Biochemist: What surface does this minibinder cover on its target, a DUF3024 domain-containing protein from Vibrio?

The target sequence is: MKLSEIELFRLEKVVQKFCQRRNQNVPAEMGKAQYELVEDGVYFSKQCFLLDSSHINAVCPVAKLIFNPEALTWKIEVAEYDESNLENVDWYGYPYKEATESLEEQLDELLHDPHNLFW

The starting binder, 86 residues long, is: NDEEIDEEDWRELIKLMIQLRRNRRKNPKQMRELQDAKKKAGGEDKEEVKKEMKAIKRDFKKKMQKIKQKMMAVIKRRRERKKAQQ

Structural biologist: Two binder helices lie across a surface made largely of loops, where hydrophobic side chains mingle with acidic ones. The first helix covers the target's Phe49 and Leu51 and the stretch around Glu80 and Asp82. The second covers the target's Pro27, Glu29 and Met30, and both reach its C-terminal tail, from Asp113 to Trp119. All the structures and effects on binding here are computed, not measured, and reflect how a predictive model judges the interface.

Biochemist: With the starting binder as the template, what comes of changing glutamine 35 to tyrosine and phenylalanine 60 to asparagine?

Structural biologist: Predicted affinity is lower. On the second helix, Phe60 rests against the target's Asn116 and Leu117, whereas asparagine hydrogen-bonds to the backbone of target His115. Position 35 loses a faint contact, and salt bridges to target Glu80 and Asp82 disappear. Lost hydrophobic packing may contribute, but the two changes can't be separated.

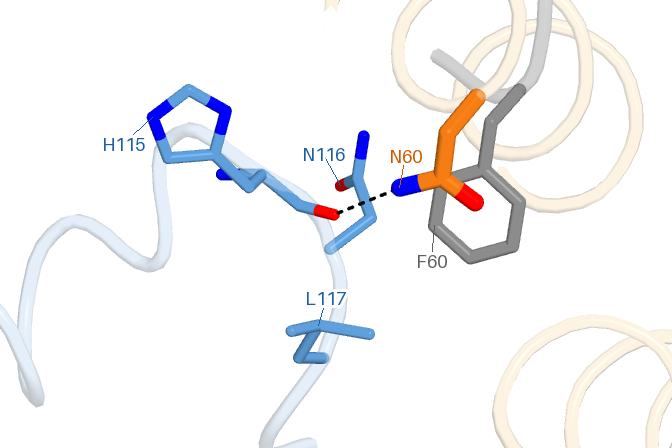
Phenylalanine 60 to asparagine beside target His115, Asn116 and Leu117, with the old side chain gray, the new one orange and target residues blue. In every panel, a dashed line is a polar contact in that particular model; the text goes by what most predictions agree on, which may be fewer bonds.

Biochemist: What about lysine 61 to phenylalanine with lysine 68 to aspartate?

Structural biologist: The pair is predicted to be neutral, so the template stays. Lys68 has a salt bridge to target Asp113 and a hydrogen bond to Asn116, while aspartate only grazes the latter. Position 61 remains marginal. New contacts elsewhere, including a hydrogen bond from binder Arg24 to target Asn116, may compensate.

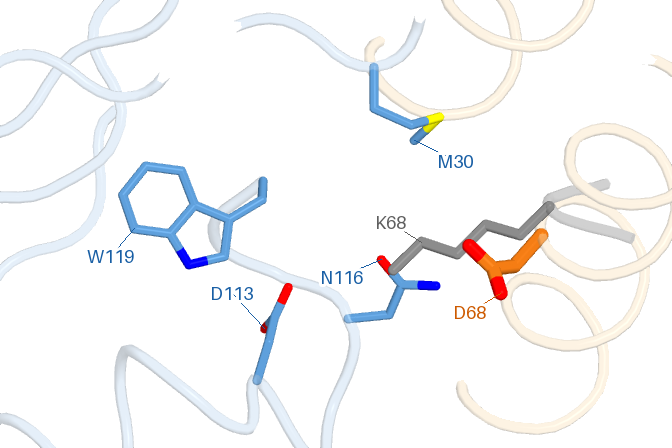
Lysine 68 to aspartate, near target Asp113 and Asn116.

Biochemist: And leucine 20 to methionine, on the first helix?

Structural biologist: Predicted affinity is about the same. Either side chain merely brushes the target's Trp119, so exchanging one hydrophobic residue for another probably alters little.

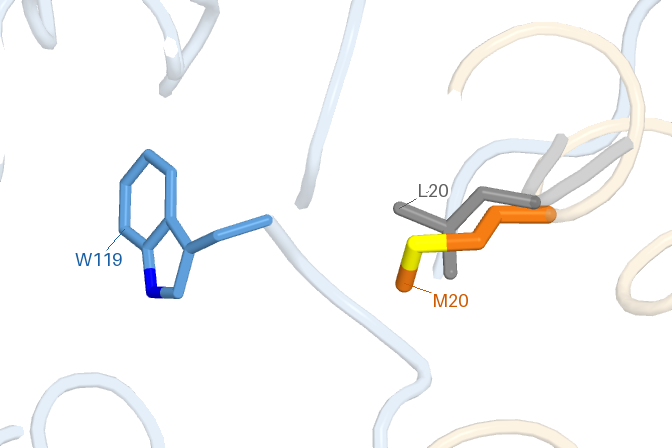
Leucine 20 to methionine, beside target Trp119.

Biochemist: How does arginine 21 to serine fare?

Structural biologist: It is expected to make little difference. Arginine reaches from the first helix to hydrogen-bond with the backbone of target Phe49 and lie against Tyr81. Serine instead hydrogen-bonds to target Glu83, and binder Arg24 gains a salt bridge to target Asp113. It looks like an even trade.

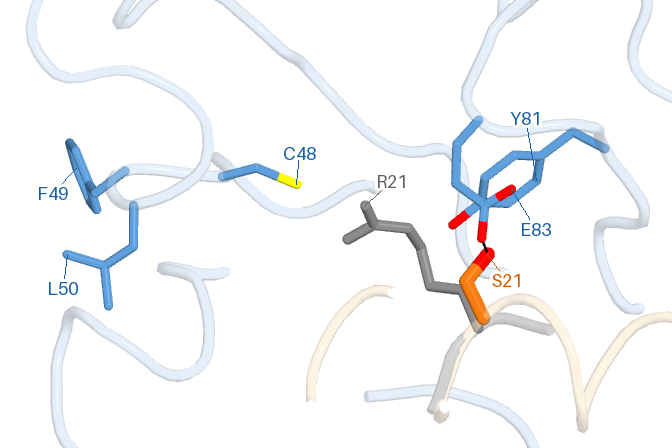
Arginine 21 to serine, with target Phe49, Tyr81 and Glu83.

Biochemist: What happens on changing arginine 32 to lysine?

Structural biologist: The design is predicted to bind about as well. The shorter lysine keeps the charge but loses arginine's salt bridge to target Glu80, which suggests that this particular bridge contributes little.

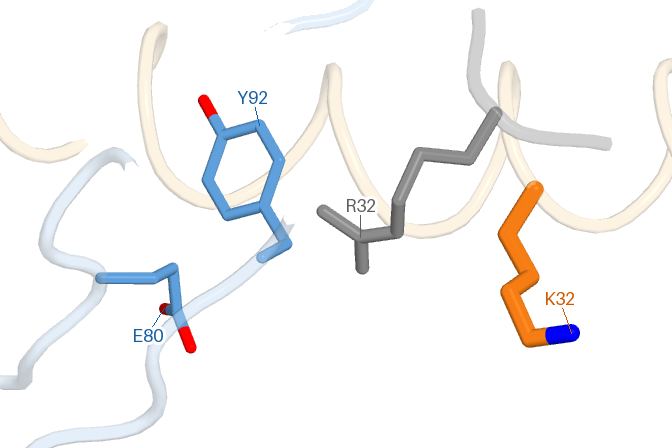
Arginine 32 to lysine, near target Glu80 and Tyr92.

Biochemist: Suppose the changes are isoleucine 14 to alanine and arginine 24 to leucine?

Structural biologist: Together they are expected to hurt. Alanine loses isoleucine's contact with target Leu51. Arg24, despite lying near the target's positive Lys46, hydrogen-bonds to the tail's backbone at Asn116 and Trp119. Leucine still touches target Leu117, but its side chain cannot donate hydrogen bonds. Either loss could be responsible.

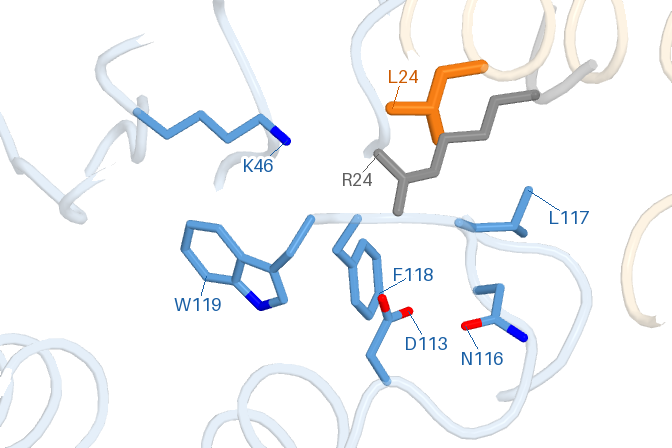
Arginine 24 to leucine, among target Lys46, Asn116, Leu117 and Trp119.

Biochemist: What of methionine 17 to phenylalanine with methionine 72 to tyrosine?

Structural biologist: Predicted binding is essentially unchanged. Phe17 keeps the contact with target Phe49 and adds Met30, while Tyr72 covers target Pro27 and Met30 as methionine does. Both sites seem to accept a ring without clear benefit, and the starting binder remains the template.

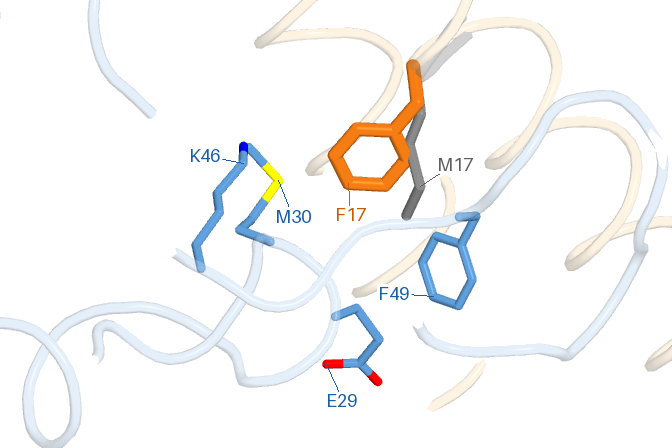
Methionine 17 to phenylalanine, beside target Met30 and Phe49.

Biochemist: And arginine 22 to tryptophan with lysine 61 to glutamate?

Structural biologist: This design is a better predicted binder and becomes the template. Lys61 only skims the target's Pro114 and Asn116, but glutamate settles against His115 and hydrogen-bonds to it, a natural pairing of carboxylate and imidazole. Position 22 goes from grazing target Glu83 to having no stable partner. The contacts point toward Glu61, though this design alone cannot assign credit.

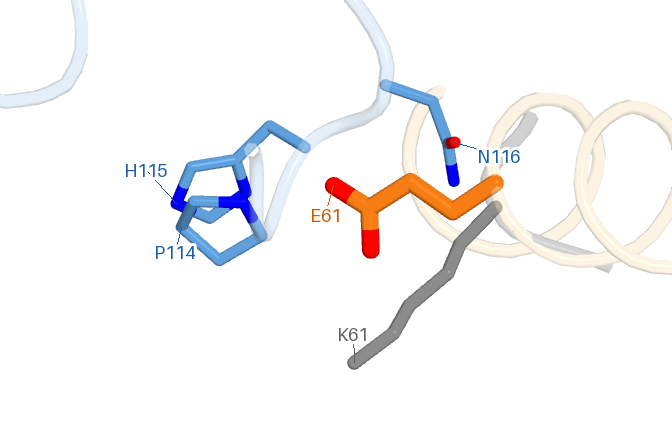
Lysine 61 to glutamate, with target Pro114, His115 and Asn116.

Biochemist: On that template, what do isoleucine 14 to threonine and arginine 24 to glutamine do?

Structural biologist: They are predicted to be deleterious. Ile14 here leans on target Phe49, which the smaller, more polar threonine hardly reaches. Glutamine preserves the hydrogen bonds to the tail's backbone, but gives up the positive charge and the contact with target Leu117. The salt bridge to target Asp82 also goes. Keeping those hydrogen bonds is apparently not enough to carry this pair.

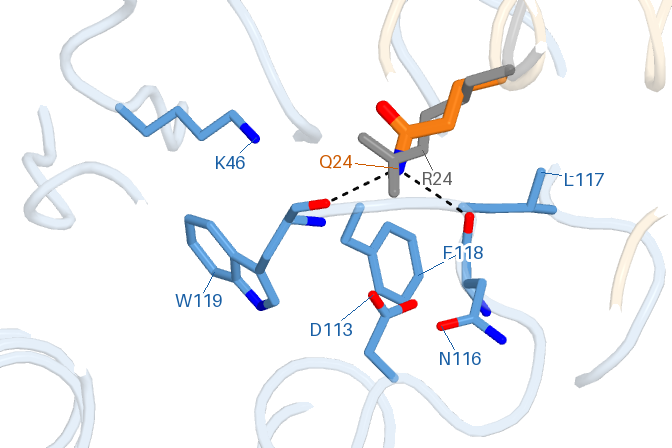
Arginine 24 to glutamine, near target Asn116, Leu117 and Trp119.

Biochemist: What about phenylalanine 60 to histidine?

Structural biologist: Predicted affinity is far lower. Histidine still meets target Leu117, and replaces packing against Asn116 with hydrogen bonds to the backbone of His115 and Asn116. As this is a lone change, I infer that the site prefers a nonpolar ring. A polar group must shed water to enter an interface, and new hydrogen bonds may not repay that cost.

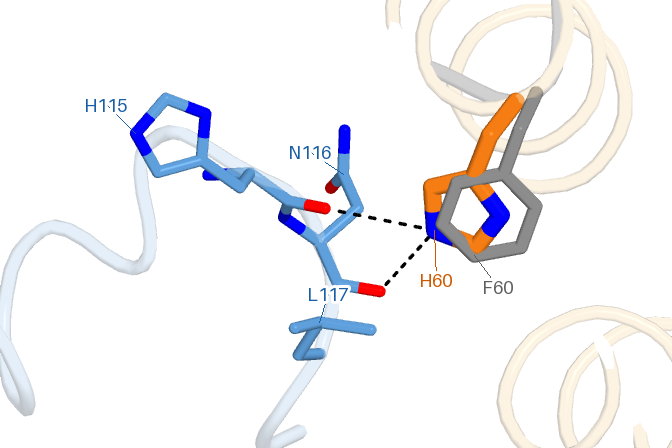
Phenylalanine 60 to histidine, beside target His115, Asn116 and Leu117.

Biochemist: And arginine 24 to asparagine together with phenylalanine 60 to serine?

Structural biologist: That design is predicted to bind far worse. It cannot be placed reliably on the target, so there are no new contacts to interpret. Both original residues hold the target's Asn116 and Leu117, and shortening them together plausibly undoes the grip on the tail.

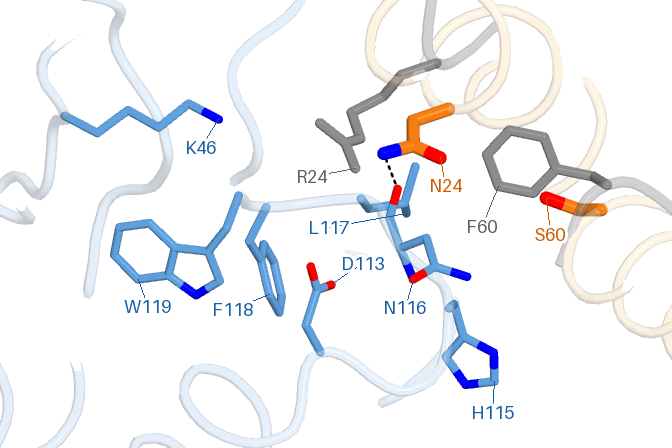
Arginine 24 to asparagine and phenylalanine 60 to serine, with target Asn116, Leu117 and Trp119.

Biochemist: How about arginine 25 to lysine with lysine 57 to methionine?

Structural biologist: It is a much poorer predicted binder. Yet Lys25 retains the salt bridge to target Asp82, losing only the packing there, and Met57 lies against target Tyr96 and His115 as lysine does. Binder Ile14 also slips off target Phe49. These modest differences don't explain so large a drop.

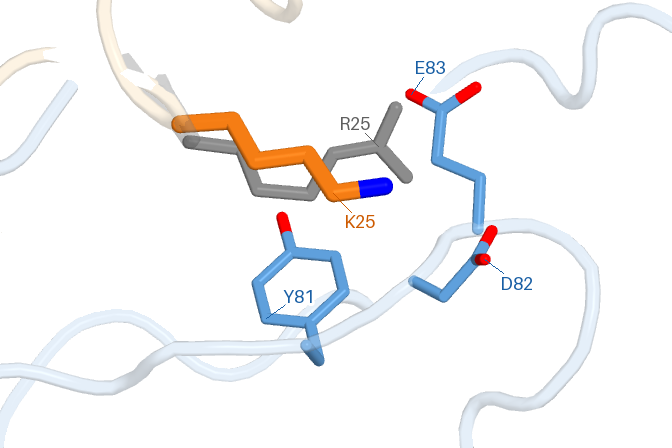
Arginine 25 to lysine, near target Tyr81, Asp82 and Glu83.

Biochemist: What does proline 28 to arginine do?

Structural biologist: It is expected to help, and it joins the template. Arginine keeps proline's contact with target Tyr92 and extends to Glu80, lying against it and forming a salt bridge. Binder Lys57 also gains a hydrogen bond to target His115. A long, positive side chain seems to suit this acidic patch, and removing proline may also ease the first helix.

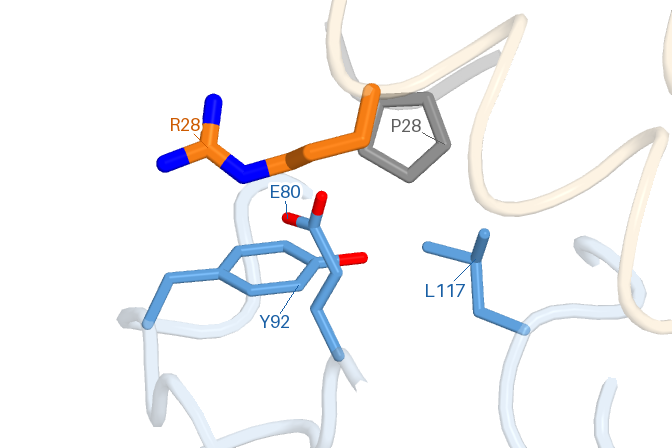
Proline 28 to arginine, with target Glu80, Tyr92 and Leu117.

Biochemist: And arginine 25 to leucine with asparagine 27 to valine?

Structural biologist: Predicted affinity is lower. Leucine finds contacts with target Glu80 and Tyr81 but forfeits the salt bridge to Asp82, while valine loses asparagine's light touch on target Leu117. Removing a positive charge from acidic surroundings is a plausible cause, although the valine could contribute.

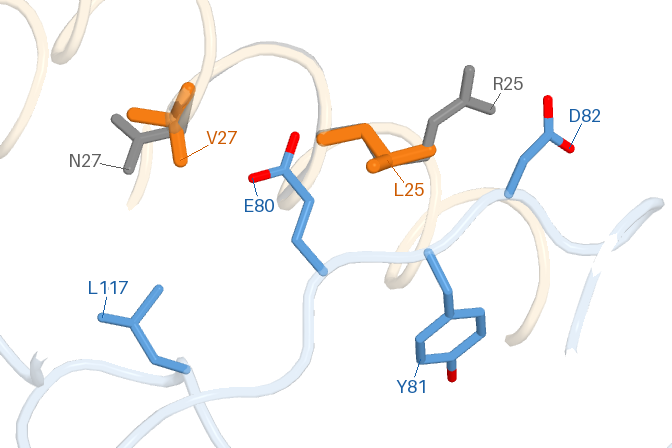
Arginine 25 to leucine and asparagine 27 to valine, near target Glu80, Tyr81, Asp82 and Leu117.

Biochemist: What about tryptophan 22 to arginine, restoring the starting residue?

Structural biologist: That is predicted to be neutral, so the template keeps tryptophan. Tryptophan has no lasting contact, and arginine only brushes target Leu51 and Glu83. This suggests that Glu61 supplies the gain in the earlier paired change.

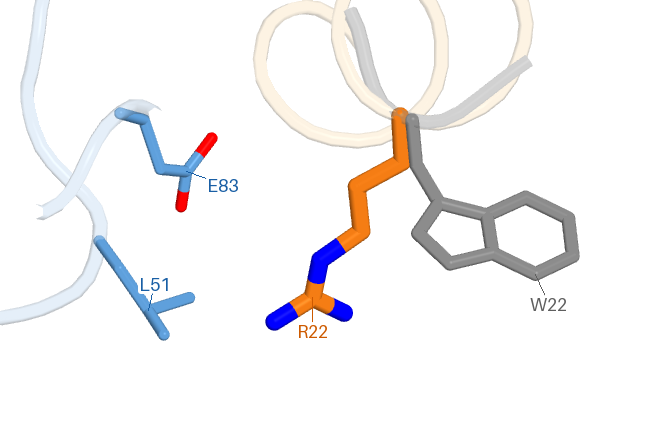
Tryptophan 22 to arginine, beside target Leu51 and Glu83.

Biochemist: How do arginine 21 to isoleucine and arginine 79 to histidine fare?

Structural biologist: The design is predicted to bind better, and both changes are kept. Isoleucine gives up a hydrogen bond to the backbone of target Phe49 and a salt bridge to Glu83, but nestles against Leu50 as well as Tyr81 and Glu83. On the second helix, His79 hydrogen-bonds to target Glu29, replacing arginine's salt bridge there and its contact with Pro27. Binder Arg28 also gains a bridge to target Asp90. Hydrophobic packing around Leu50 may be the reason, but neither change appears alone.

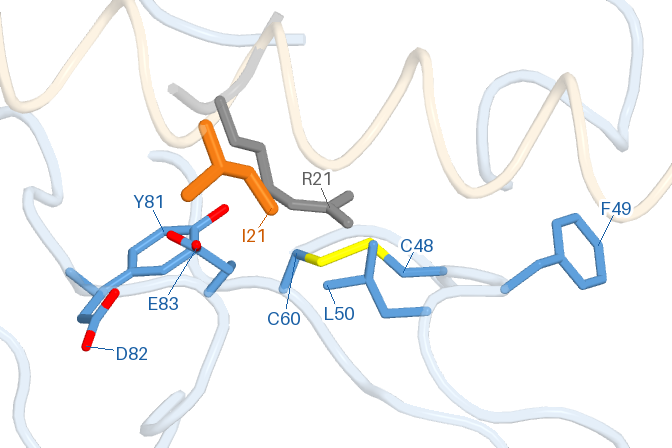
Arginine 21 to isoleucine, among target Phe49, Leu50, Tyr81 and Glu83.

Biochemist: Which design is best overall?

Structural biologist: That one, with a confidently modelled interface and far higher predicted affinity than the start. It carries arginine 21 to isoleucine, arginine 22 to tryptophan, proline 28 to arginine, lysine 61 to glutamate and arginine 79 to histidine.

Its sequence is: NDEEIDEEDWRELIKLMIQLIWNRRKNRKQMRELQDAKKKAGGEDKEEVKKEMKAIKRDFEKKMQKIKQKMMAVIKRRHERKKAQQ

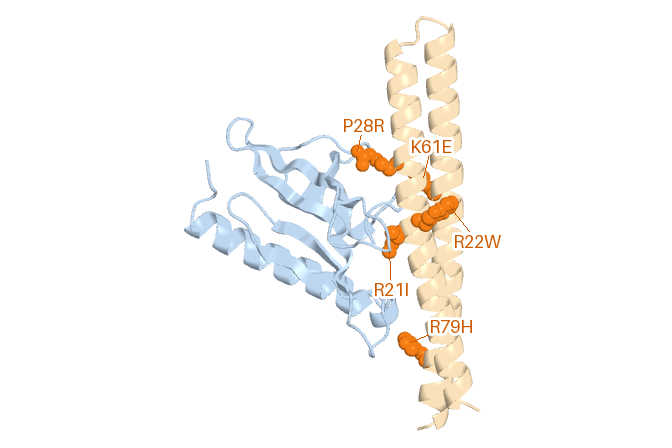
The whole final complex, with the target pale blue, the binder pale orange and side chains that differ from the start as orange spheres.

Biochemist: So what does this target want from a binder?

Structural biologist: At the target's tail, the predictions favor a nonpolar ring at binder position 60, arginine at 24 to combine backbone hydrogen bonds with packing, and glutamate at 61 facing target His115. For the target's acidic Glu80, Asp82 and Asp90, they favor arginines at binder positions 25 and 28.

The favored design also sets hydrophobic Trp10, Ile14 and Ile21 against the target's Phe49 and Leu50 loop. Its Met71, Met72 and Ile75 cover the patch around target Met30, while its Arg78 and His79 give target Glu29 polar partners.

Binder positions 20, 22 and 32 appear tolerant of the changes tried. The predictions argue most directly against a polar residue at 60. With less certainty, because those changes come in pairs, they also argue against shrinking the binder's Ile14 or replacing its Arg24, Arg25 or Lys57.